Student: The target is a head-tail adaptor protein from Arsenicicoccus: MKLSDQIEIVTARTWEDGFGEVQYDWAHPTLVWTLPAQVTYLSTALNDGGGDFMLSQELRVIVPVVGFDAAKHRVRWRGTLYQANGQPLIRMRGGTPHHLTIPIKLVTG

The starting design is this minibinder: HEYDSELTFETKLGGFTMRLIVSPGEAPKQIREAKKEFVKFLRYAAENNSDAKDSIEEIKALEKLLLEIVKRLQQ

Predicted starting complex, target first:
Amino acid sequence: MKLSDQIEIVTARTWEDGFGEVQYDWAHPTLVWTLPAQVTYLSTALNDGGGDFMLSQELRVIVPVVGFDAAKHRVRWRGTLYQANGQPLIRMRGGTPHHLTIPIKLVTG
Amino acid sequence: HEYDSELTFETKLGGFTMRLIVSPGEAPKQIREAKKEFVKFLRYAAENNSDAKDSIEEIKALEKLLLEIVKRLQQ
């Protein structure tokens, strides 16, 4: 397995607004983790006449075993922000964690 | 201080580069939680990657340093 790509795992800067609700600022992250990865396309919206093929892009990211939490972390790849699109999967080798697979999709705002 | 609004702490762990970015305007609770997540991520990565075990003592030292820095930013 070759990890020839590079991604960032980011945690948003947070603050409480005037109503006590936590707000997230993904443009100014508090944590940025740069790590080697393999990024592949899983699927795109169909474009054979539907017209919504540009709404989402689904990818698979393979990274070393790290503590990815979909509620707290997003992936930034090539300057574009993606969110988790399912649970991360730990892949074992010889009974030992070997790598993590994270399905991701474009953030819709 | 801070004419620039951010302080950055950077560390490397076996091909990982991680930055903790704090702003003087952030609430102390958010800074403490960010520090906690920073350390938690590094420890988990060190425990699960074979070439990172030698870095565990460095992670402990970094955690202690970050705790001191966070305390000073909140004074």

Where do they meet?

Tutor: The binder's second strand, from Thr17 to Ile21, pairs through backbone hydrogen bonds with target Thr30, Val32 and Thr34. Its first helix covers target Leu31, Trp33 and the loop from Val65 to Gly67. All structures and binding effects here come from computation, not measurement.

Student: What does T17R do?

Tutor: It ranks worse. Binder Arg17 keeps the backbone hydrogen bond that threonine makes with target Thr34, so the contacts don't explain the decline. Threonine's general preference for strands may matter.

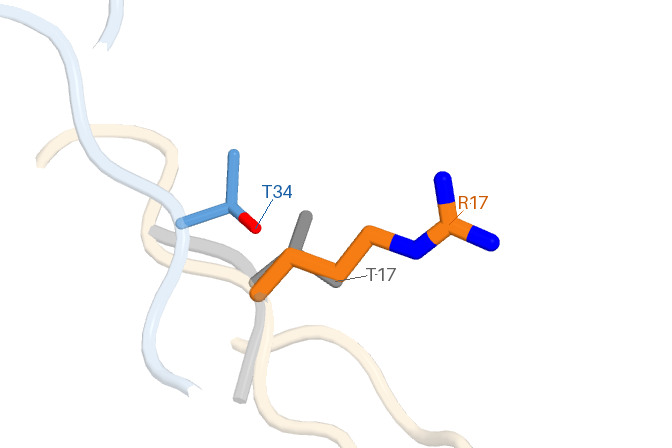
T17R beside target Thr34, with the old side chain gray, the new one orange and target residues blue. The close-ups each come from a single predicted structure, whose polar contacts are dashed; the text counts only contacts that most of the models share.

Student: And R19E?

Tutor: It is predicted to bind far worse. Binder Arg19 lies against target Val32, near the like-charged Arg76. Glutamate might seem a better neighbor, yet the complex can no longer be modelled reliably. Repulsion from target Glu8 is one possible reason.

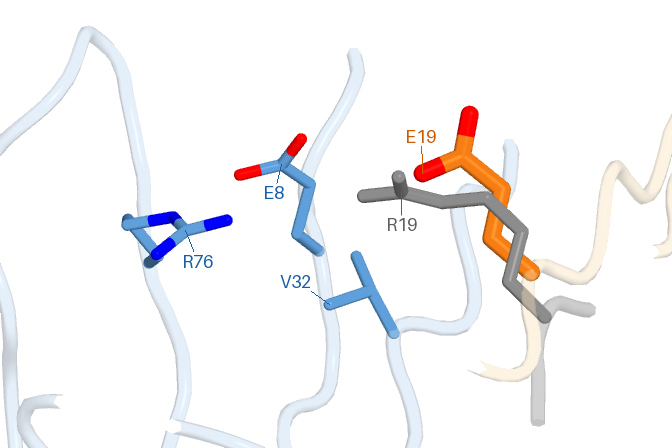
R19E with target Glu8, Val32 and Arg76.

Student: How about N49L?

Tutor: The modelled interface deteriorates. Binder Asn49 hydrogen-bonds to the backbone of target Val65, which a leucine side chain cannot do. That may be the cost, though the candidate's placement is uncertain.

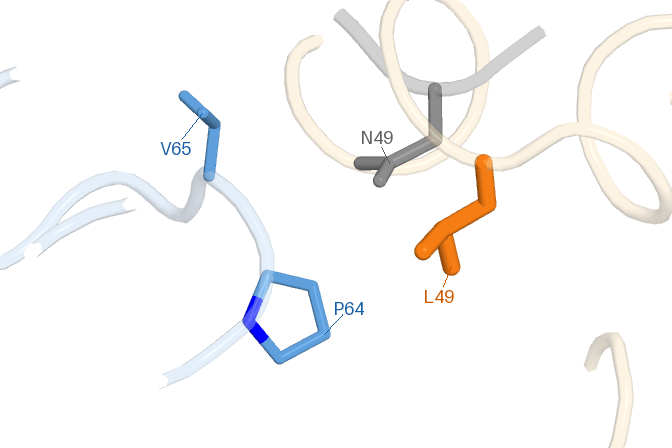
N49L near target Pro64 and Val65.

Student: What happens with F16V+M18N+F41D?

Tutor: That is predicted to be severely damaging, with no dependable docking. Binder Phe16 covers target Leu35, Pro64 and Val66, while Met18 and Phe41 both meet target Trp33. Polar groups probably suit this greasy patch poorly, but no single mutation can be blamed.

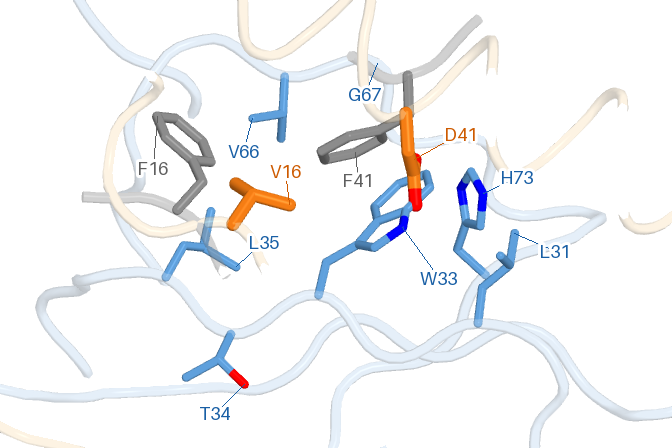
F16V and F41D laid onto the earlier design's pose, with target residues including Trp33, Leu35 and Val66.

Student: And R19F+F41S?

Tutor: It ranks worse, and its position is unresolved. The binder loses both the charge at 19 and the ring at 41 that reaches target Ile9, Trp33 and Val66. Either could matter.

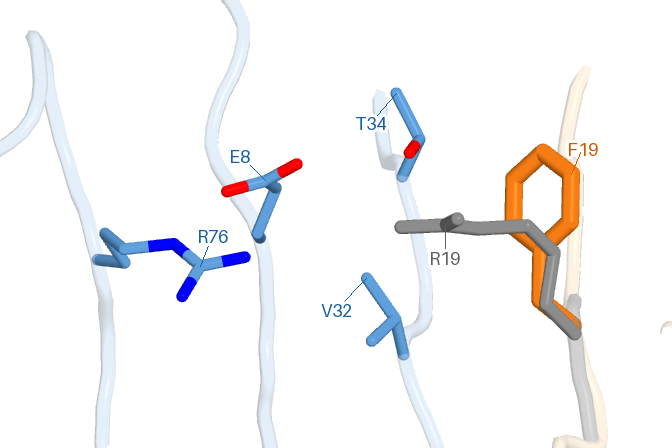
R19F with target Glu8, Val32, Thr34 and Arg76.

Student: What about R19Q+A34L+Y44E?

Tutor: This candidate is predicted to bind worse, again without a trustworthy arrangement. Besides losing Arg19, the binder gains bulk where Ala34 grazes target Thr30 and Leu31, and a charge where Tyr44 covers the target's Val65 loop. Their effects can't be separated.

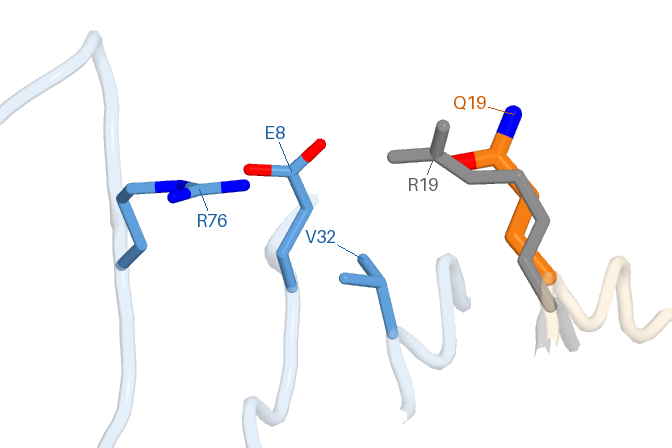
R19Q with target Glu8, Val32 and Arg76.

Student: What does Y44F do?

Tutor: The modelled interface improves, making this the current lead. Binder Phe44 covers target Val65, Val66 and Gly67 just as tyrosine does, suggesting this nonpolar surface has no use for the hydroxyl. Binder Phe16 also gains contact with target Trp33, and Arg19 forms a salt bridge with target Glu8.

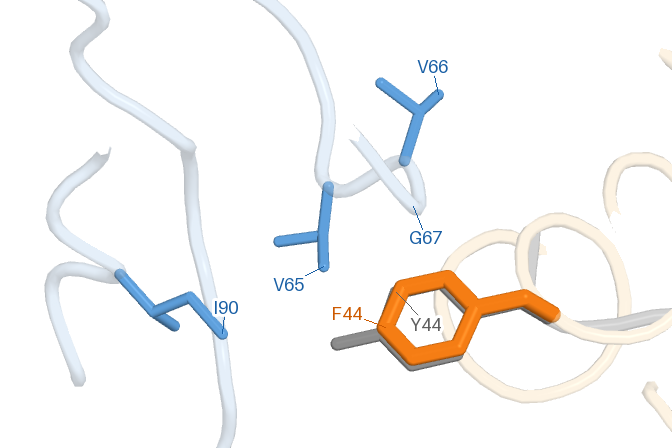
Y44F with target Val65, Val66, Gly67 and Ile90.

Student: How does E6P+I21L+K29S fare?

Tutor: It ranks far worse and has no clear binding geometry. In the current lead, binder Glu6 forms a salt bridge with target Arg13, Ile21 pairs with target Thr30, and Lys29 has no lasting partner. Proline removes that charge and may distort the first strand, though the cause isn't isolated.

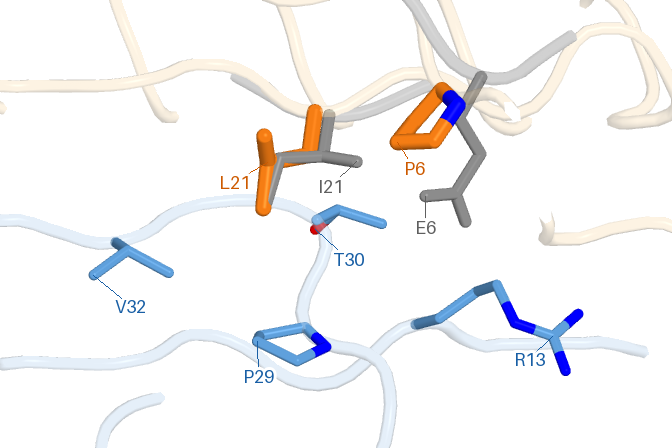
I21L and E6P with target Arg13, Pro29, Thr30 and Val32.

Student: And E6K alone?

Tutor: It is predicted to be strongly deleterious. The salt bridge to target Arg13 disappears, and binder Lys6 only brushes target His28. Binder Arg19 and Ile21 also lose their packing against target Val32 and Thr30. A positive charge near Arg13 plausibly unsettles the fit.

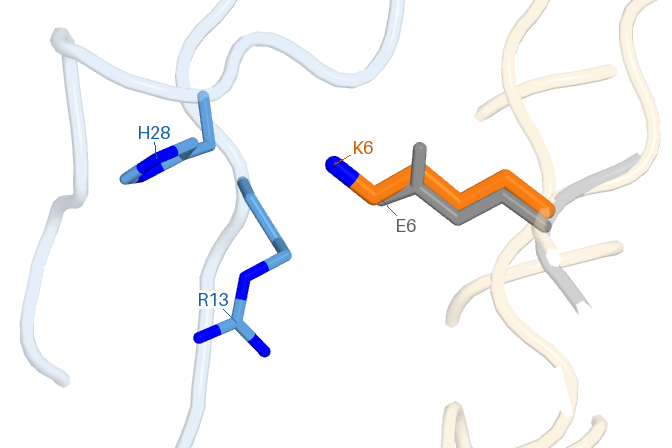
E6K with target Arg13 and His28.

Student: What about L20K+Q30H+F41Y?

Tutor: Predicted binding is far worse, with no reliable placement. Binder Gln30 hardly reaches target Thr14, but Leu20 rests on target Leu31, and Phe41 among target Ile9, Trp33, Val66 and His73. A charge or hydroxyl in those largely nonpolar places could be costly.

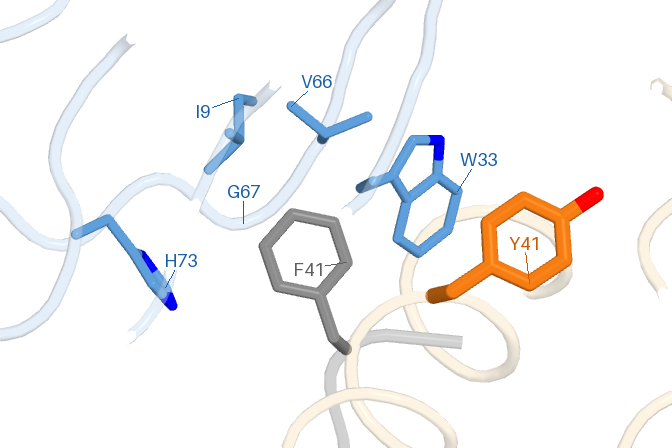
F41Y laid onto the earlier design's pose, with target Ile9, Trp33, Val66, Gly67 and His73.

Student: What does A34L do by itself?

Tutor: The modelled interface deteriorates sharply. Binder Ala34 skims target Leu31, whereas leucine presses against target Thr30. Meanwhile binder Phe16 loses target Trp33, and Phe41 loses target Ile9. The bulk seems to displace useful contacts.

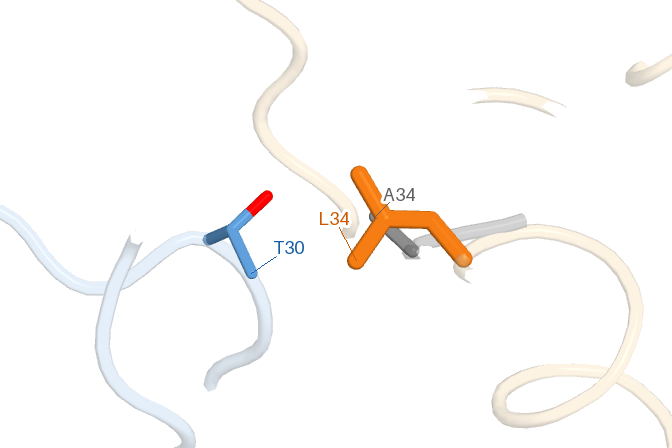
A34L beside target Thr30.

Student: And E26D+Q30S?

Tutor: It ranks far worse, and its docking is uncertain. Both side chains get shorter, but in the current lead binder Glu26 has no stable partner and Gln30 only grazes target Thr14. These contacts don't explain so large a drop.

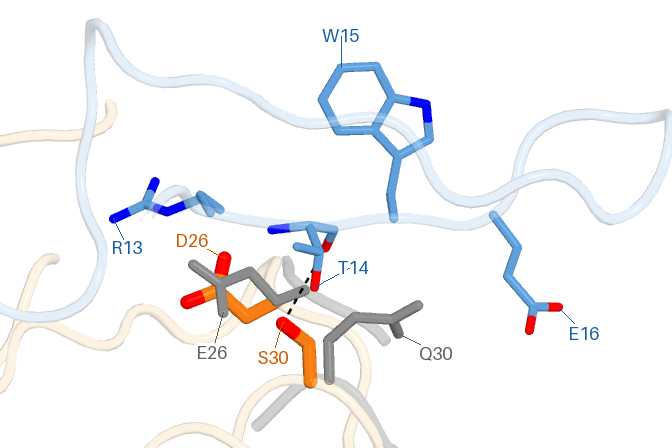
Q30S and E26D with target Arg13, Thr14, Trp15 and Glu16.

Student: How about L42K?

Tutor: Here it is predicted to be very damaging. Binder Leu42 lies against target Trp33, while lysine makes no lasting contact, and binder Ile21 loses its packing with target Thr30. Giving up nonpolar cover on the tryptophan may be the cost.

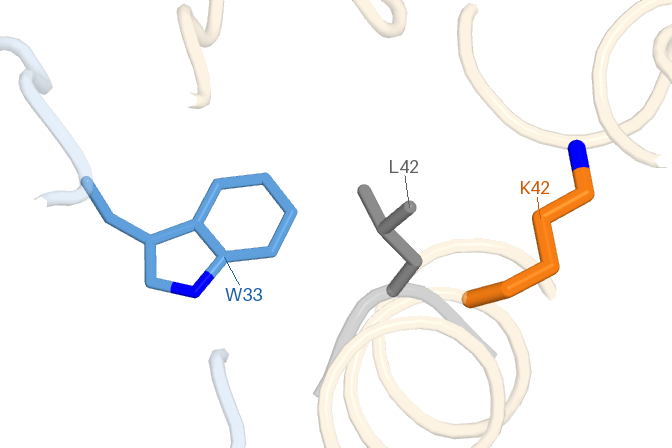
L42K beside target Trp33.

Student: What happens with F16V+I21L+N48A?

Tutor: It is predicted to bind better and becomes the current lead. Binder Val16 keeps target Trp33 and Leu35 but gives up Pro36 and Pro64. Leu21 retains the pairing with target Thr30 and adds Pro29, while Ala48, like asparagine, touches target Val65. Binder Tyr3 and Lys29 gain hydrogen bonds to target Pro29 and Thr14 respectively, though Glu6 loses its salt bridge. The credit belongs to the set, even though F16V and I21L each appear in an earlier losing combination.

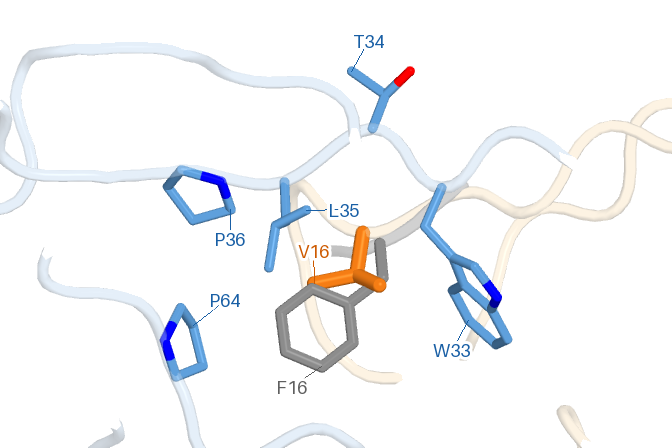
F16V with target Trp33, Thr34, Leu35, Pro36 and Pro64.

Student: And L20Q+E47L?

Tutor: That ranks far worse, with no well-defined complex. Binder Glu47 only brushes target Pro97, whereas Leu20 sits against target Leu31. As with L20K, a polar replacement at 20 is a plausible culprit, but neither appears alone.

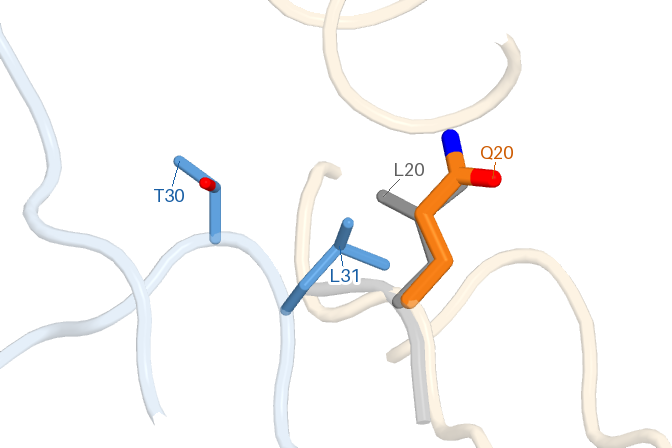
L20Q with target Thr30 and Leu31.

Student: What about K40A+L42K?

Tutor: The pair is predicted to be advantageous and becomes the current lead. Binder Lys40 only skims target Gly67, and neither new residue holds a target contact, so the contacts don't explain the gain. Going into this candidate, Leu42 is already off target Trp33, which may be why lysine is now acceptable.

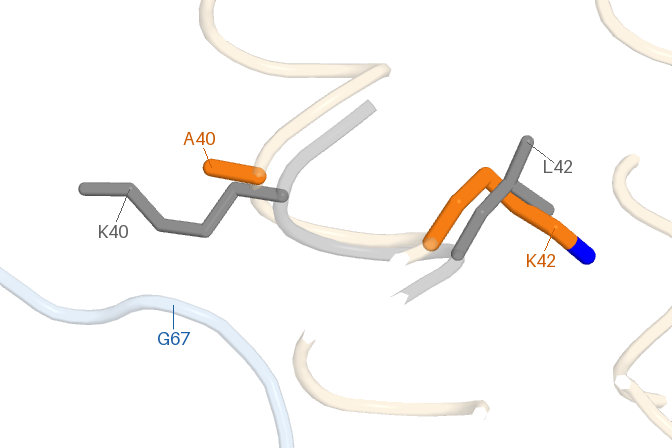
K40A and L42K with target Gly67.

Student: How does A34L fare in this background?

Tutor: It ranks worse. Binder Leu34 makes fuller contact with target Leu31 than alanine does, but binder Leu20 loses that same partner, and Glu37 loses its hydrogen bond to target Trp33. New contacts elsewhere apparently don't compensate.

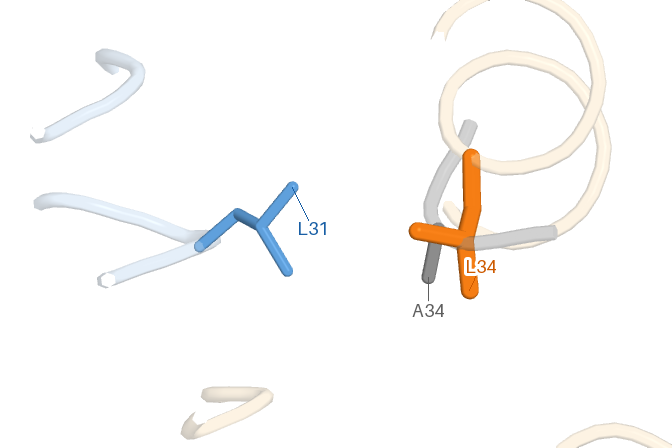
A34L beside target Leu31.

Student: And A34L+Q74E?

Tutor: The modelled interface deteriorates. Binder position 74 stays clear of the target with either side chain. Leu34 again takes target Leu31 from Leu20, and both binder Glu37 and Phe41 lose target Trp33, consistent with crowding.

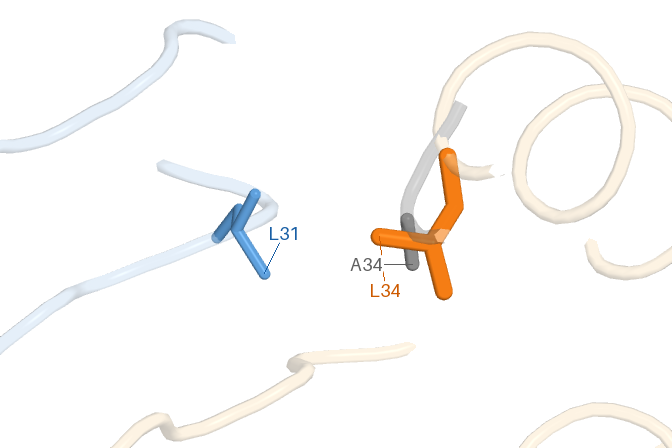
A34L with target Leu31, in the candidate also carrying Q74E.

Student: What does K12V+S23P+S55F do?

Tutor: It is predicted to bind far worse. Binder positions 12 and 55 have no lasting target contact before or after. Pro23 sits more closely against target Arg13 and Thr30 than serine does, but binder Glu37 loses hydrogen bonds to target Thr11 and Trp33. That loss may matter, though it can't be traced to one mutation.

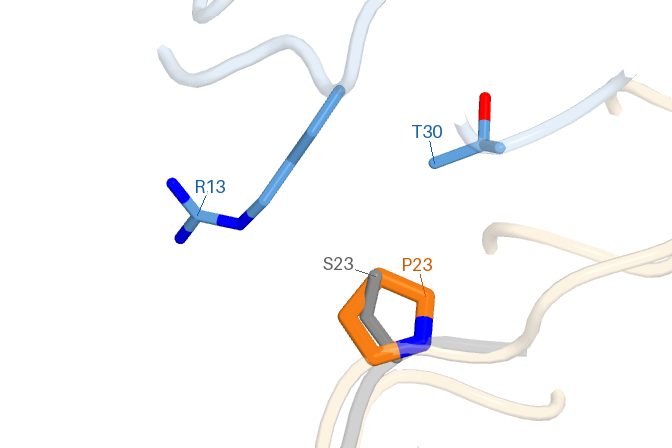
S23P with target Arg13 and Thr30.

Student: Which design is best overall?

Tutor: The one carrying Y44F, F16V+I21L+N48A and K40A+L42K. It ranks far better than the start, and its interface is predicted with confidence: HEYDSELTFETKLGGVTMRLLVSPGEAPKQIREAKKEFVAFKRFAAEANSDAKDSIEEIKALEKLLLEIVKRLQQ

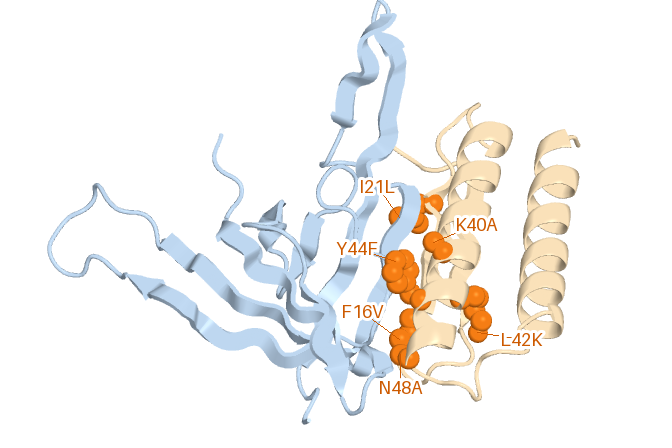
The final complex, with the target pale blue, the binder pale orange and side chains differing from the start as orange spheres.

Student: So what does this target want from a binder?

Tutor: The predictions favor a strand pairing with target Thr30, Val32 and Thr34, with threonine at binder position 17 and arginine at 19. They favor nonpolar cover for target Leu31, Trp33 and Leu35, supplied by binder Val16, Met18, Leu20, Phe38 and Phe41. Against the target's Val65 loop, phenylalanine at 44 is preferred to tyrosine, with asparagine retained at 49.

Polar contacts surround this core in the final model: binder Glu26 meets target Arg13, Lys29 meets target Thr14, and Glu37 meets target Thr11, Trp33 and His73.

The predictions argue against charge reversal at binder positions 6 and 19, and against enlarging Ala34 to leucine. Polar replacements at 20 and 41 also look risky, although that evidence comes only from combinations. Lysine at 42 depends on context, and appears best avoided wherever the leucine it replaces covers target Trp33.